# Mutating a minibinder against a Prevotella LuxR family regulator

The target was a LuxR family transcriptional regulator from an unclassified Prevotella.

Target sequence: MKTISILVLTTSPFLNAGIRNMISSVGAKCDIVSSIEFLERKLSHNTPDLAIIDPLLADKSTVDIIKHYCPVVGLAITQLPEITESLFDATIGIYDGASKWKSLLANAKKDRDNSDEGHDLTPREVEVVRGIVKGLSNKQIASDINVSVNTVTTHRRNIAAKLDIHSAAGLTIYAIVKKIVSLDEFSSSDLL

Starting binder: SEKEKEKRGYELLKAFEKAIKENYDFFSKKEKEYWRMGLLLLREKYPFPPFKKDYEELFKYLDQ

Folding the sequences together gives this model.
Amino acid sequence: MKTISILVLTTSPFLNAGIRNMISSVGAKCDIVSSIEFLERKLSHNTPDLAIIDPLLADKSTVDIIKHYCPVVGLAITQLPEITESLFDATIGIYDGASKWKSLLANAKKDRDNSDEGHDLTPREVEVVRGIVKGLSNKQIASDINVSVNTVTTHRRNIAAKLDIHSAAGLTIYAIVKKIVSLDEFSSSDLL
Amino acid sequence: SEKEKEKRGYELLKAFEKAIKENYDFFSKKEKEYWRMGLLLLREKYPFPPFKKDYEELFKYLDQ
Repeated sequence: MKTISILVLTTSPFLNAGIRNMISSVGAKCDIVSSIEFLERKLSHNTPDLAIIDPLLADKSTVDIIKHYCPVVGLAITQLPEITESLFDATIGIYDGASKWKSLLANAKKDRDNSDEGHDLTPREVEVVRGIVKGLSNKQIASDINVSVNTVTTHRRNIAAKLDIHSAAGLTIYAIVKKIVSLDEFSSSDLL
Repeated sequence: SEKEKEKRGYELLKAFEKAIKENYDFFSKKEKEYWRMGLLLLREKYPFPPFKKDYEELFKYLDQ
């Protein structure tokens, strides 16, 4: 069973110590970062199972970006205003005990187990994307996944509709962002 | 070598620039977000000082 990983955005040394201790005590691991730039850098390397964000350090656009990777929980020192609370999938406060923290981990584990690495696509669609990005023809993809060429064409339409992405370059960038493929696997010609 | 990495980074940066500028008018909101995230990954891997202005201009282009 894979340990739940949590990415935390906060600048308070006092809160950092308490958060590390609480997360460790409920059997998860965490990375705490103090800036949005570091948070974005961590997201580009690893997809955490959950993010906990100090609302003072992130705006709606930052939260929306993080939501592409994982559920986002707001850190409440006091009760958050309704409009601020609505930015997040849930909230956790500094007065919440171990049972609330365990509930967050259980929900994150359930969400992880129900998701194919947090992708919007089915496992079959992910394999089709991988083939497209690596430059395989529809025939090669069909052979690799043991379906008809017509089935591959149908998957390509469904992928385009789900992602609202209609270019090969756009699909390649999606695959890199979602870690279906790595940036290291591409040359400049792959994007053209 | 460091020189080879810089050359590869520049080639990738120019490819990103071309792809973004040629297709921007057709990008959905979702696609703009993915391109922005992809640029962040590229900048982290290839943070060479000569590229700084190029990155800044592309981020501004995506955010217009």

All structures and binding outcomes here were computed predictions, not experimental measurements.

## 1. S28->T and L41->V

The binder's loop residue S28 hydrogen-bonded to the backbone of target D164, while L41, in its second helix, lay against target S44 and I176. Predicted binding was about equal to that of the starting design, which was retained. T28 kept the hydrogen bond and added packing on target D164, but the shorter V41 only grazed the target. The gain and loss may have offset each other.

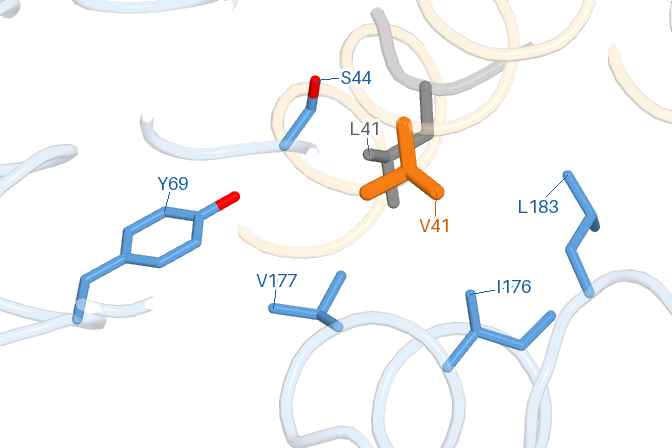
L41->V beside target S44, I176, V177 and L183, with the old side chain gray, the new one orange and the target's residues blue. These views use one predicted model apiece and draw its polar contacts as dashes; the description keeps to bonds found in a majority of the models.

## 2. F16->Y, S28->G, K30->H and R36->A

F16, in the binder's first helix, rested on target I173 and L191, and S28 bonded to target D164. K30 brushed target K162 and L163, and R36 brushed target E40 and I65. The starting design was predicted to remain much the better binder. The variant could not be placed reliably, but a tyrosine hydroxyl on a hydrophobic patch and a more flexible loop were plausible liabilities.

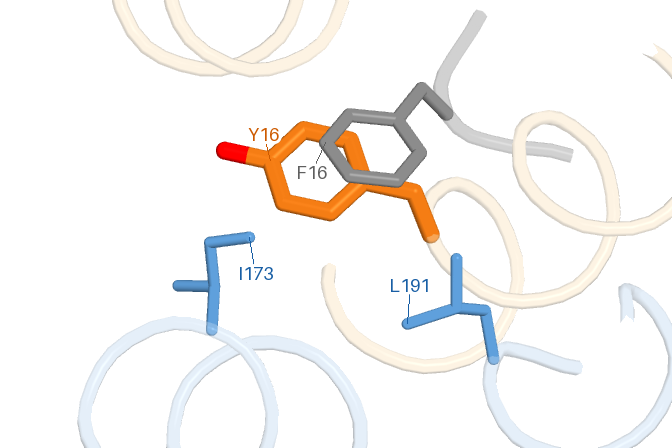
F16->Y near target I173 and L191, with the variant laid onto the earlier design's pose.

## 3. R8->Y, L12->I, K18->E and L41->A

Along the first helix, R8 hydrogen-bonded to the backbone of target F186, L12 contacted target S187 and K18 contacted target L192. L41 lay against target S44 and I176. Predicted binding fell sharply, and no dependable arrangement emerged. Tyrosine lacks arginine's multiple hydrogen-bond donors and alanine lacks leucine's bulk, though no single mutation could be blamed.

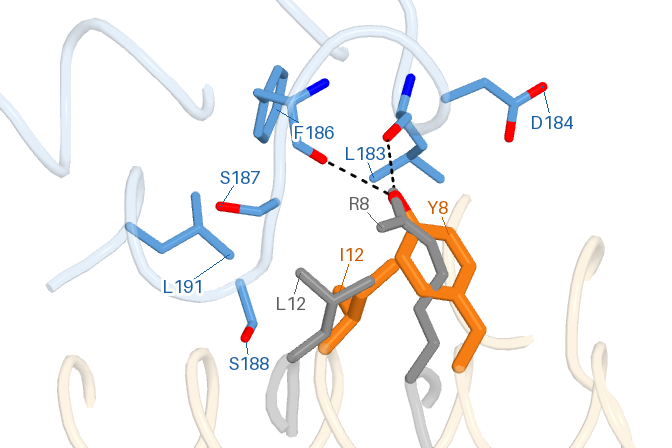
R8->Y and L12->I beside target F186, S187, S188 and L191.

## 4. A19->V, E31->R, R36->E and M37->P

A19 and R36 touched the target only lightly. E31 lay on target I165 and hydrogen-bonded to target S167, while M37 nestled among target I65, H68, Y69 and V177. The prediction was a severe impairment, with the binder's position left uncertain. Proline probably disrupted the second helix, and the two charge reversals may have contributed.

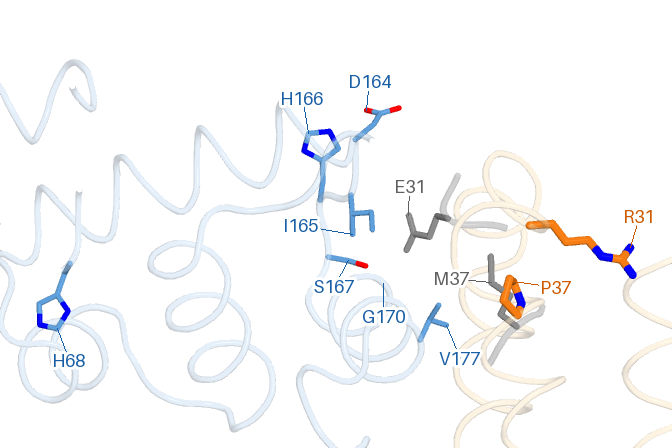
M37->P and E31->R near target H68, I165, S167 and V177.

## 5. R8->K and E31->N

R8 and E31 supplied hydrogen bonds to target F186 and S167, respectively. Modelled binding was greatly reduced, and no trustworthy complex formed. Modest as these mutations looked, lysine lacks arginine's branched set of donors, and asparagine is shorter than glutamate and uncharged. Either difference could have mattered.

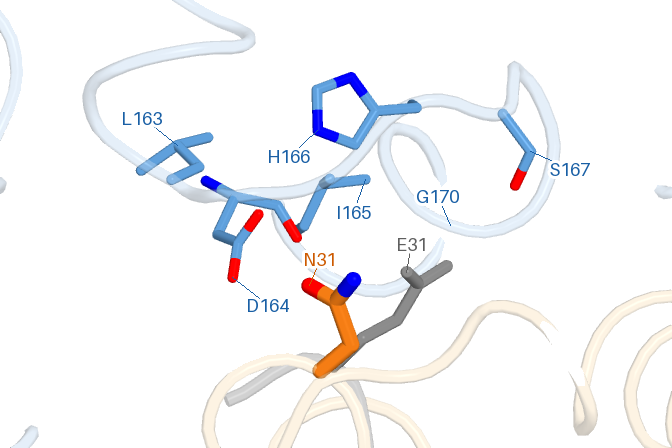
E31->N near target I165, S167 and G170, with the variant laid onto the earlier design's pose.

## 6. E33->R and K45->A

In the second helix, E33 hydrogen-bonded to target H68, while K45 lay on target L183 and formed a salt bridge with target D184. In a word, the predicted effect was neutral, and the starting design stayed. R33 leaned on target H68 and bonded to its backbone, while A45 lost the salt bridge. Either that bridge was dispensable or the new contact compensated.

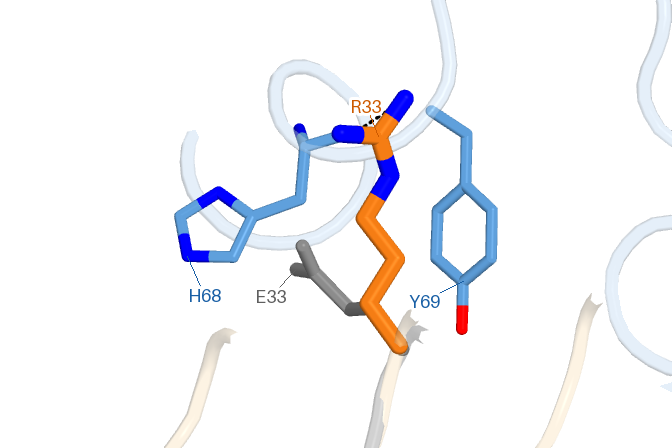
E33->R beside target H68 and Y69, with the old binder laid onto the new pose.

## 7. R8->M and F16->E

R8 bonded to the backbone of target F186, and F16 covered target I173 and L191. Predicted binding was far weaker than that of the best design so far, with no reliable placement. Methionine's side chain cannot donate a hydrogen bond, and glutamate would bring charge to a hydrophobic surface, so both mutations were suspect.

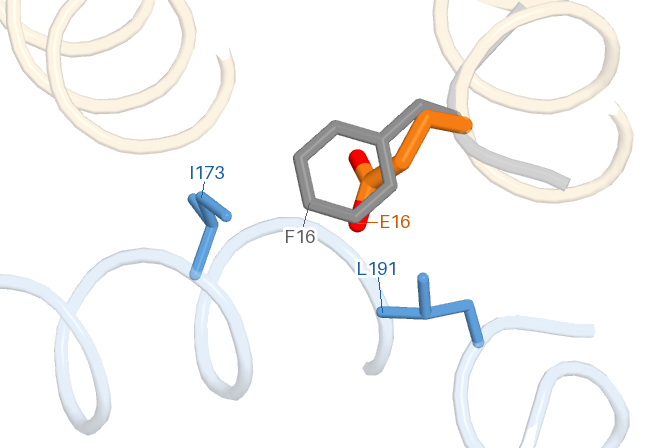
F16->E near target I173 and L191, with the variant laid onto the earlier design's pose.

## 8. A19->V and R36->H

A19, in the first helix, skimmed target A169, and R36, in the second, skimmed target E40 and I65. The variant was predicted to outperform the starting design, and both mutations were carried forward. V19 reached target L191, while H36 hydrogen-bonded to target E40 and settled against target I65. Two marginal positions now made firmer contacts, which probably explained the gain. The same valine had been in variant 4, suggesting that the trouble there lay elsewhere.

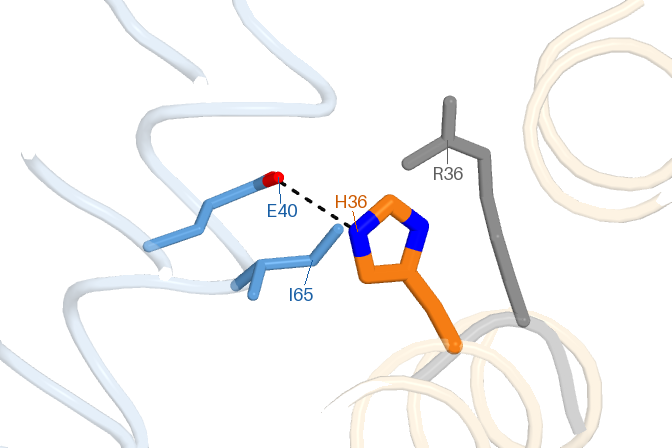
R36->H beside target E40 and I65.

## 9. E44->R and Y46->W

Binder E44 lay against target H45 and hydrogen-bonded to it, while the loop residue Y46 grazed target L183 and D184. Computed binding dropped steeply. W46 gained packing on target L183, but R44 had no lasting contact, and a distant salt bridge between binder K29 and target D64 disappeared. A positive charge may have been unwelcome near target R41 and H45, although the tryptophan's effect was not separated.

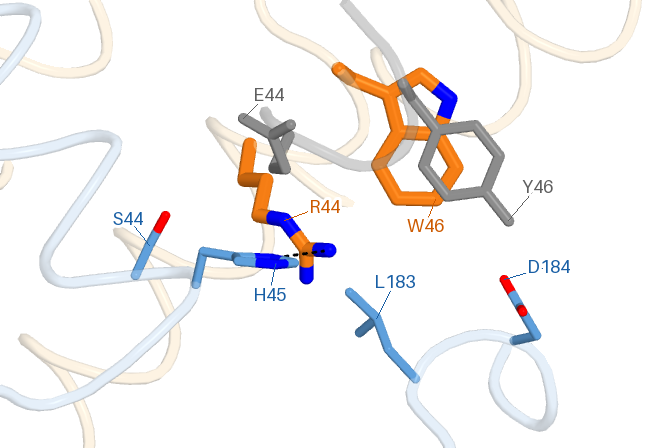
E44->R and Y46->W near target S44, H45, L183 and D184.

## 10. E11->F, F16->Q, V19->K and M37->E

E11 brushed target S188. F16 and V19 both met target L191, with F16 also on target I173, and M37 contacted target H68, Y69 and V177. A major impairment was predicted, and the variant found no convincing position. Making three hydrophobic contacts polar or charged probably removed much of the interface's support.

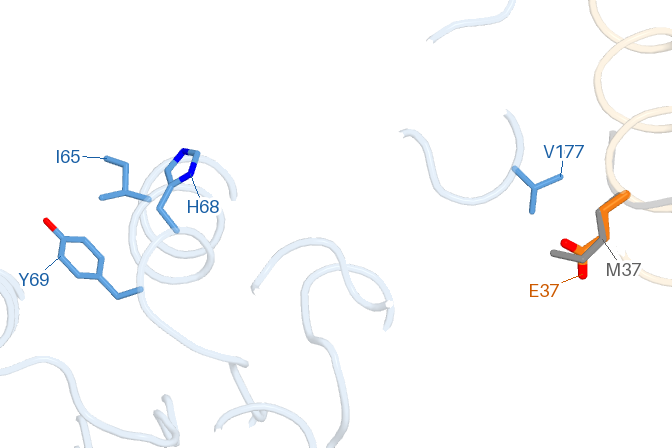
M37->E near target I65, H68, Y69 and V177.

## 11. L12->M and L41->I

L12 lay against target F186 and S187, and L41 against target I176 and V177. Predicted binding improved, making this variant the best design so far. M12 spread over target S187, S188 and L191, while I41 kept its predecessor's partners and added target S44 and L183. Both mutations preserved hydrophobicity while changing shape, so a closer fit was the likely reason, though their shares were unknown.

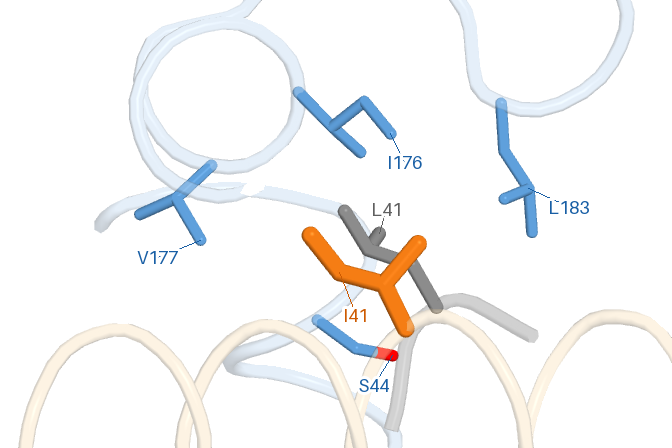
L41->I among target S44, I176, V177 and L183.

## 12. E11->L and M12->E

E11 only brushed target S188, whereas M12 covered target S187, S188 and L191. The computed verdict was much worse. L11 remained peripheral, and E12 hydrogen-bonded to the backbone of target S188 but gave up the other two partners. The new bond apparently could not make up for the lost hydrophobic packing.

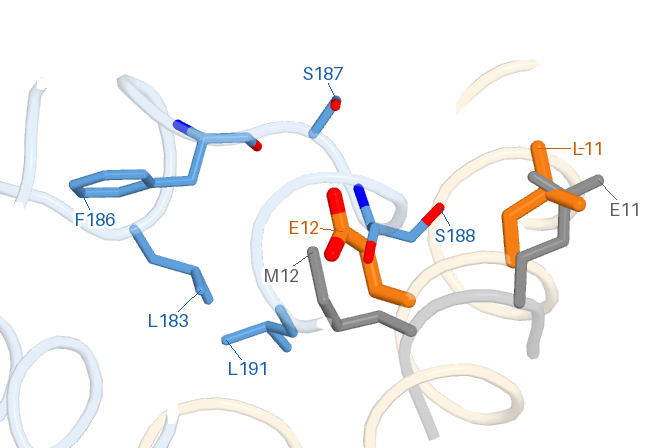
M12->E and E11->L near target S187, S188 and L191.

## 13. V19->I, E31->V, L40->M and I41->V

In the current complex, V19 grazed target A169, L191 and L192. E31 rested on target I165, binder L40 on target E40, and I41 on target S44, I176, V177 and L183. Predicted binding roughly matched the best design so far, and the mutations were not kept. I19 engaged all three neighbors more closely and M40 added target Y69, while V31 and V41 lost contact area. These effects may have cancelled, and glutamate at 31 was evidently not indispensable.

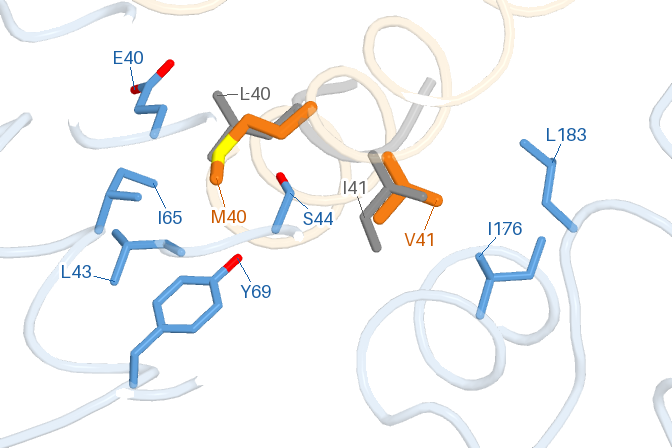
I41->V and L40->M near target E40, Y69, I176 and L183.

## 14. S28->K, G38->L, R43->K and E44->Q

S28 lightly touched target D164, and G38 lay close to target I173 and V177. Binder R43 and E44 formed salt bridges with target E40 and R41, respectively. The best design so far was predicted to stay far ahead, and the variant's placement was unresolved. Leucine may have crowded the space at 38, and glutamine removed the charge needed for one salt bridge.

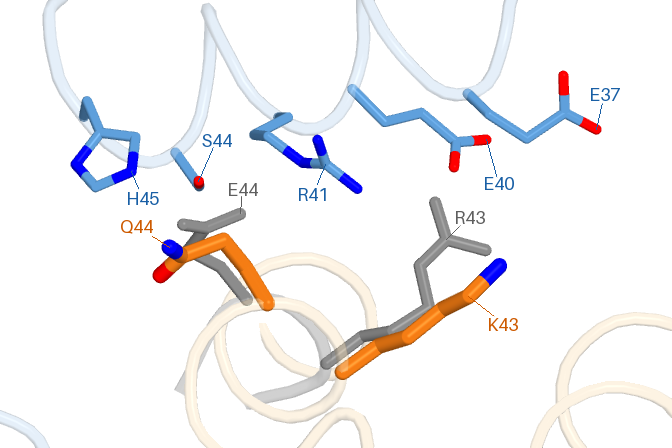
E44->Q and R43->K near target E40, R41 and H45.

## 15. E31->F and M37->K

E31 contacted target I165, and M37 contacted target H68, Y69 and V177. Predicted binding went down markedly. F31 lay on target I165 and G170, but K37 retained only target V177, and binder E33 lost its hydrogen bond to target H68. A charge replacing the hydrophobic methionine seemed the likelier cause, although the ring at 31 may also have displaced binder Y34 from target I165.

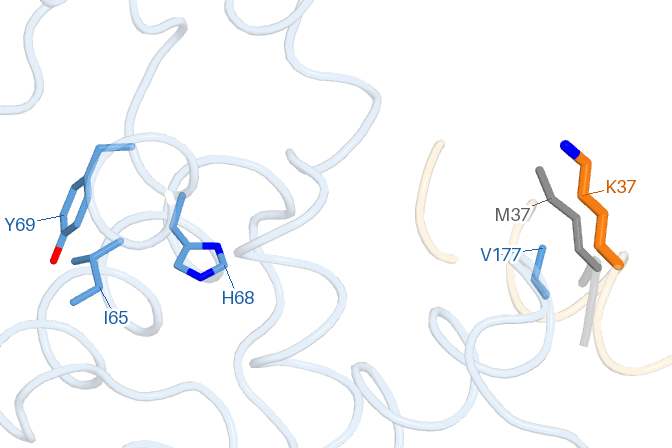
M37->K near target I65, H68, Y69 and V177.

## 16. F27->M, K30->N, L40->A and E44->D

The loop residue F27 had no persistent target contact, and K30 skimmed target L163. Binder L40 lay on target E40, and binder E44 formed a salt bridge with target R41. The prediction was an improvement, and all four mutations were carried forward. N30 hydrogen-bonded to the backbone of target L163, and nearby binder S28, E31 and Y34 gained packing on target D164, G170 and V177, respectively. M27 and A40 made no lasting contacts, and D44 kept its charge but lost the bridge. Tighter seating around the start of the second helix may have outweighed those losses.

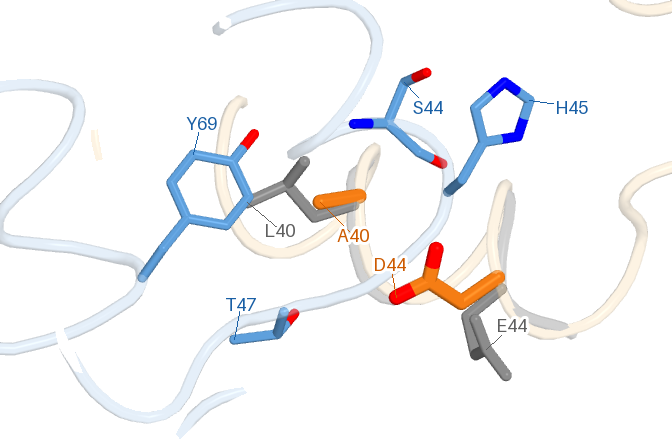
E44->D and L40->A near target S44, H45 and Y69, with the old binder laid onto the new pose.

## 17. E11->V, K18->R, L42->G and K45->M

E11 brushed target S188, K18 lay on target L192 and L42 grazed target L183. K45 contacted target L183 and paired with target D184. Modelled binding was strongly reduced. V11, R18 and M45 all packed against the target, but the salt bridge vanished and binder W35 lost target G170. Variant 6 had tolerated losing that bridge, so the contacts explained little. Glycine at 42 may have destabilized the helix.

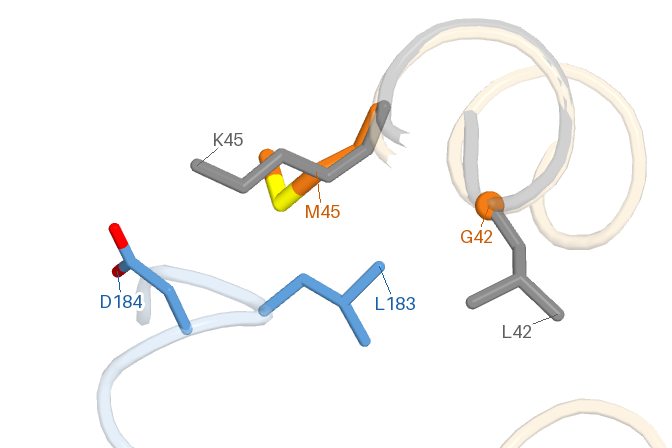
K45->M and L42->G beside target L183 and D184.

## What the predictions favored

Variant 16 was the best overall, predicted to bind far better than the starting design, with a confidently modelled interface. It carried L12->M, A19->V, F27->M, K30->N, R36->H, L40->A, L41->I and E44->D.

Final binder: SEKEKEKRGYEMLKAFEKVIKENYDFMSKNEKEYWHMGLAILRDKYPFPPFKKDYEELFKYLDQ

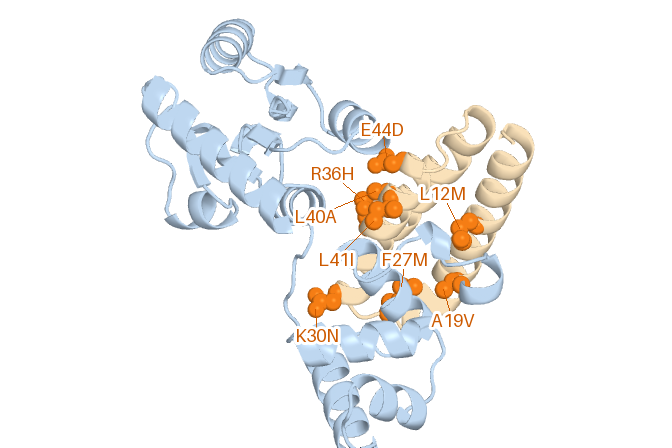
The final complex, with the target pale blue, the binder pale orange and the side chains that differ from the start shown as orange spheres.

Because mutations came in groups, preferences at single positions remained inferences. The predictions favored a largely hydrophobic interface. Binder M12 and F16 covered target L191, with F16 and W35 meeting target I173. Binder Y34, M37 and I41 gathered around target V177, with I41 also on target I176. Y34 and W35 were never varied.

Around this core, the predictions favored hydrogen-bonding side chains: arginine at 8 for the backbone of target D184 and F186, serine or threonine at 28 for that of target D164, and asparagine at 30 for that of target L163. Histidine at 36 appeared to suit target I65, and an acidic residue was preferred at 44, while positions 33, 40 and 45 tolerated some change.

The predictions argued against replacing R8, making F16 more polar, placing charge at 12 or 37, adding bulk at 38, or introducing proline or glycine into the second helix.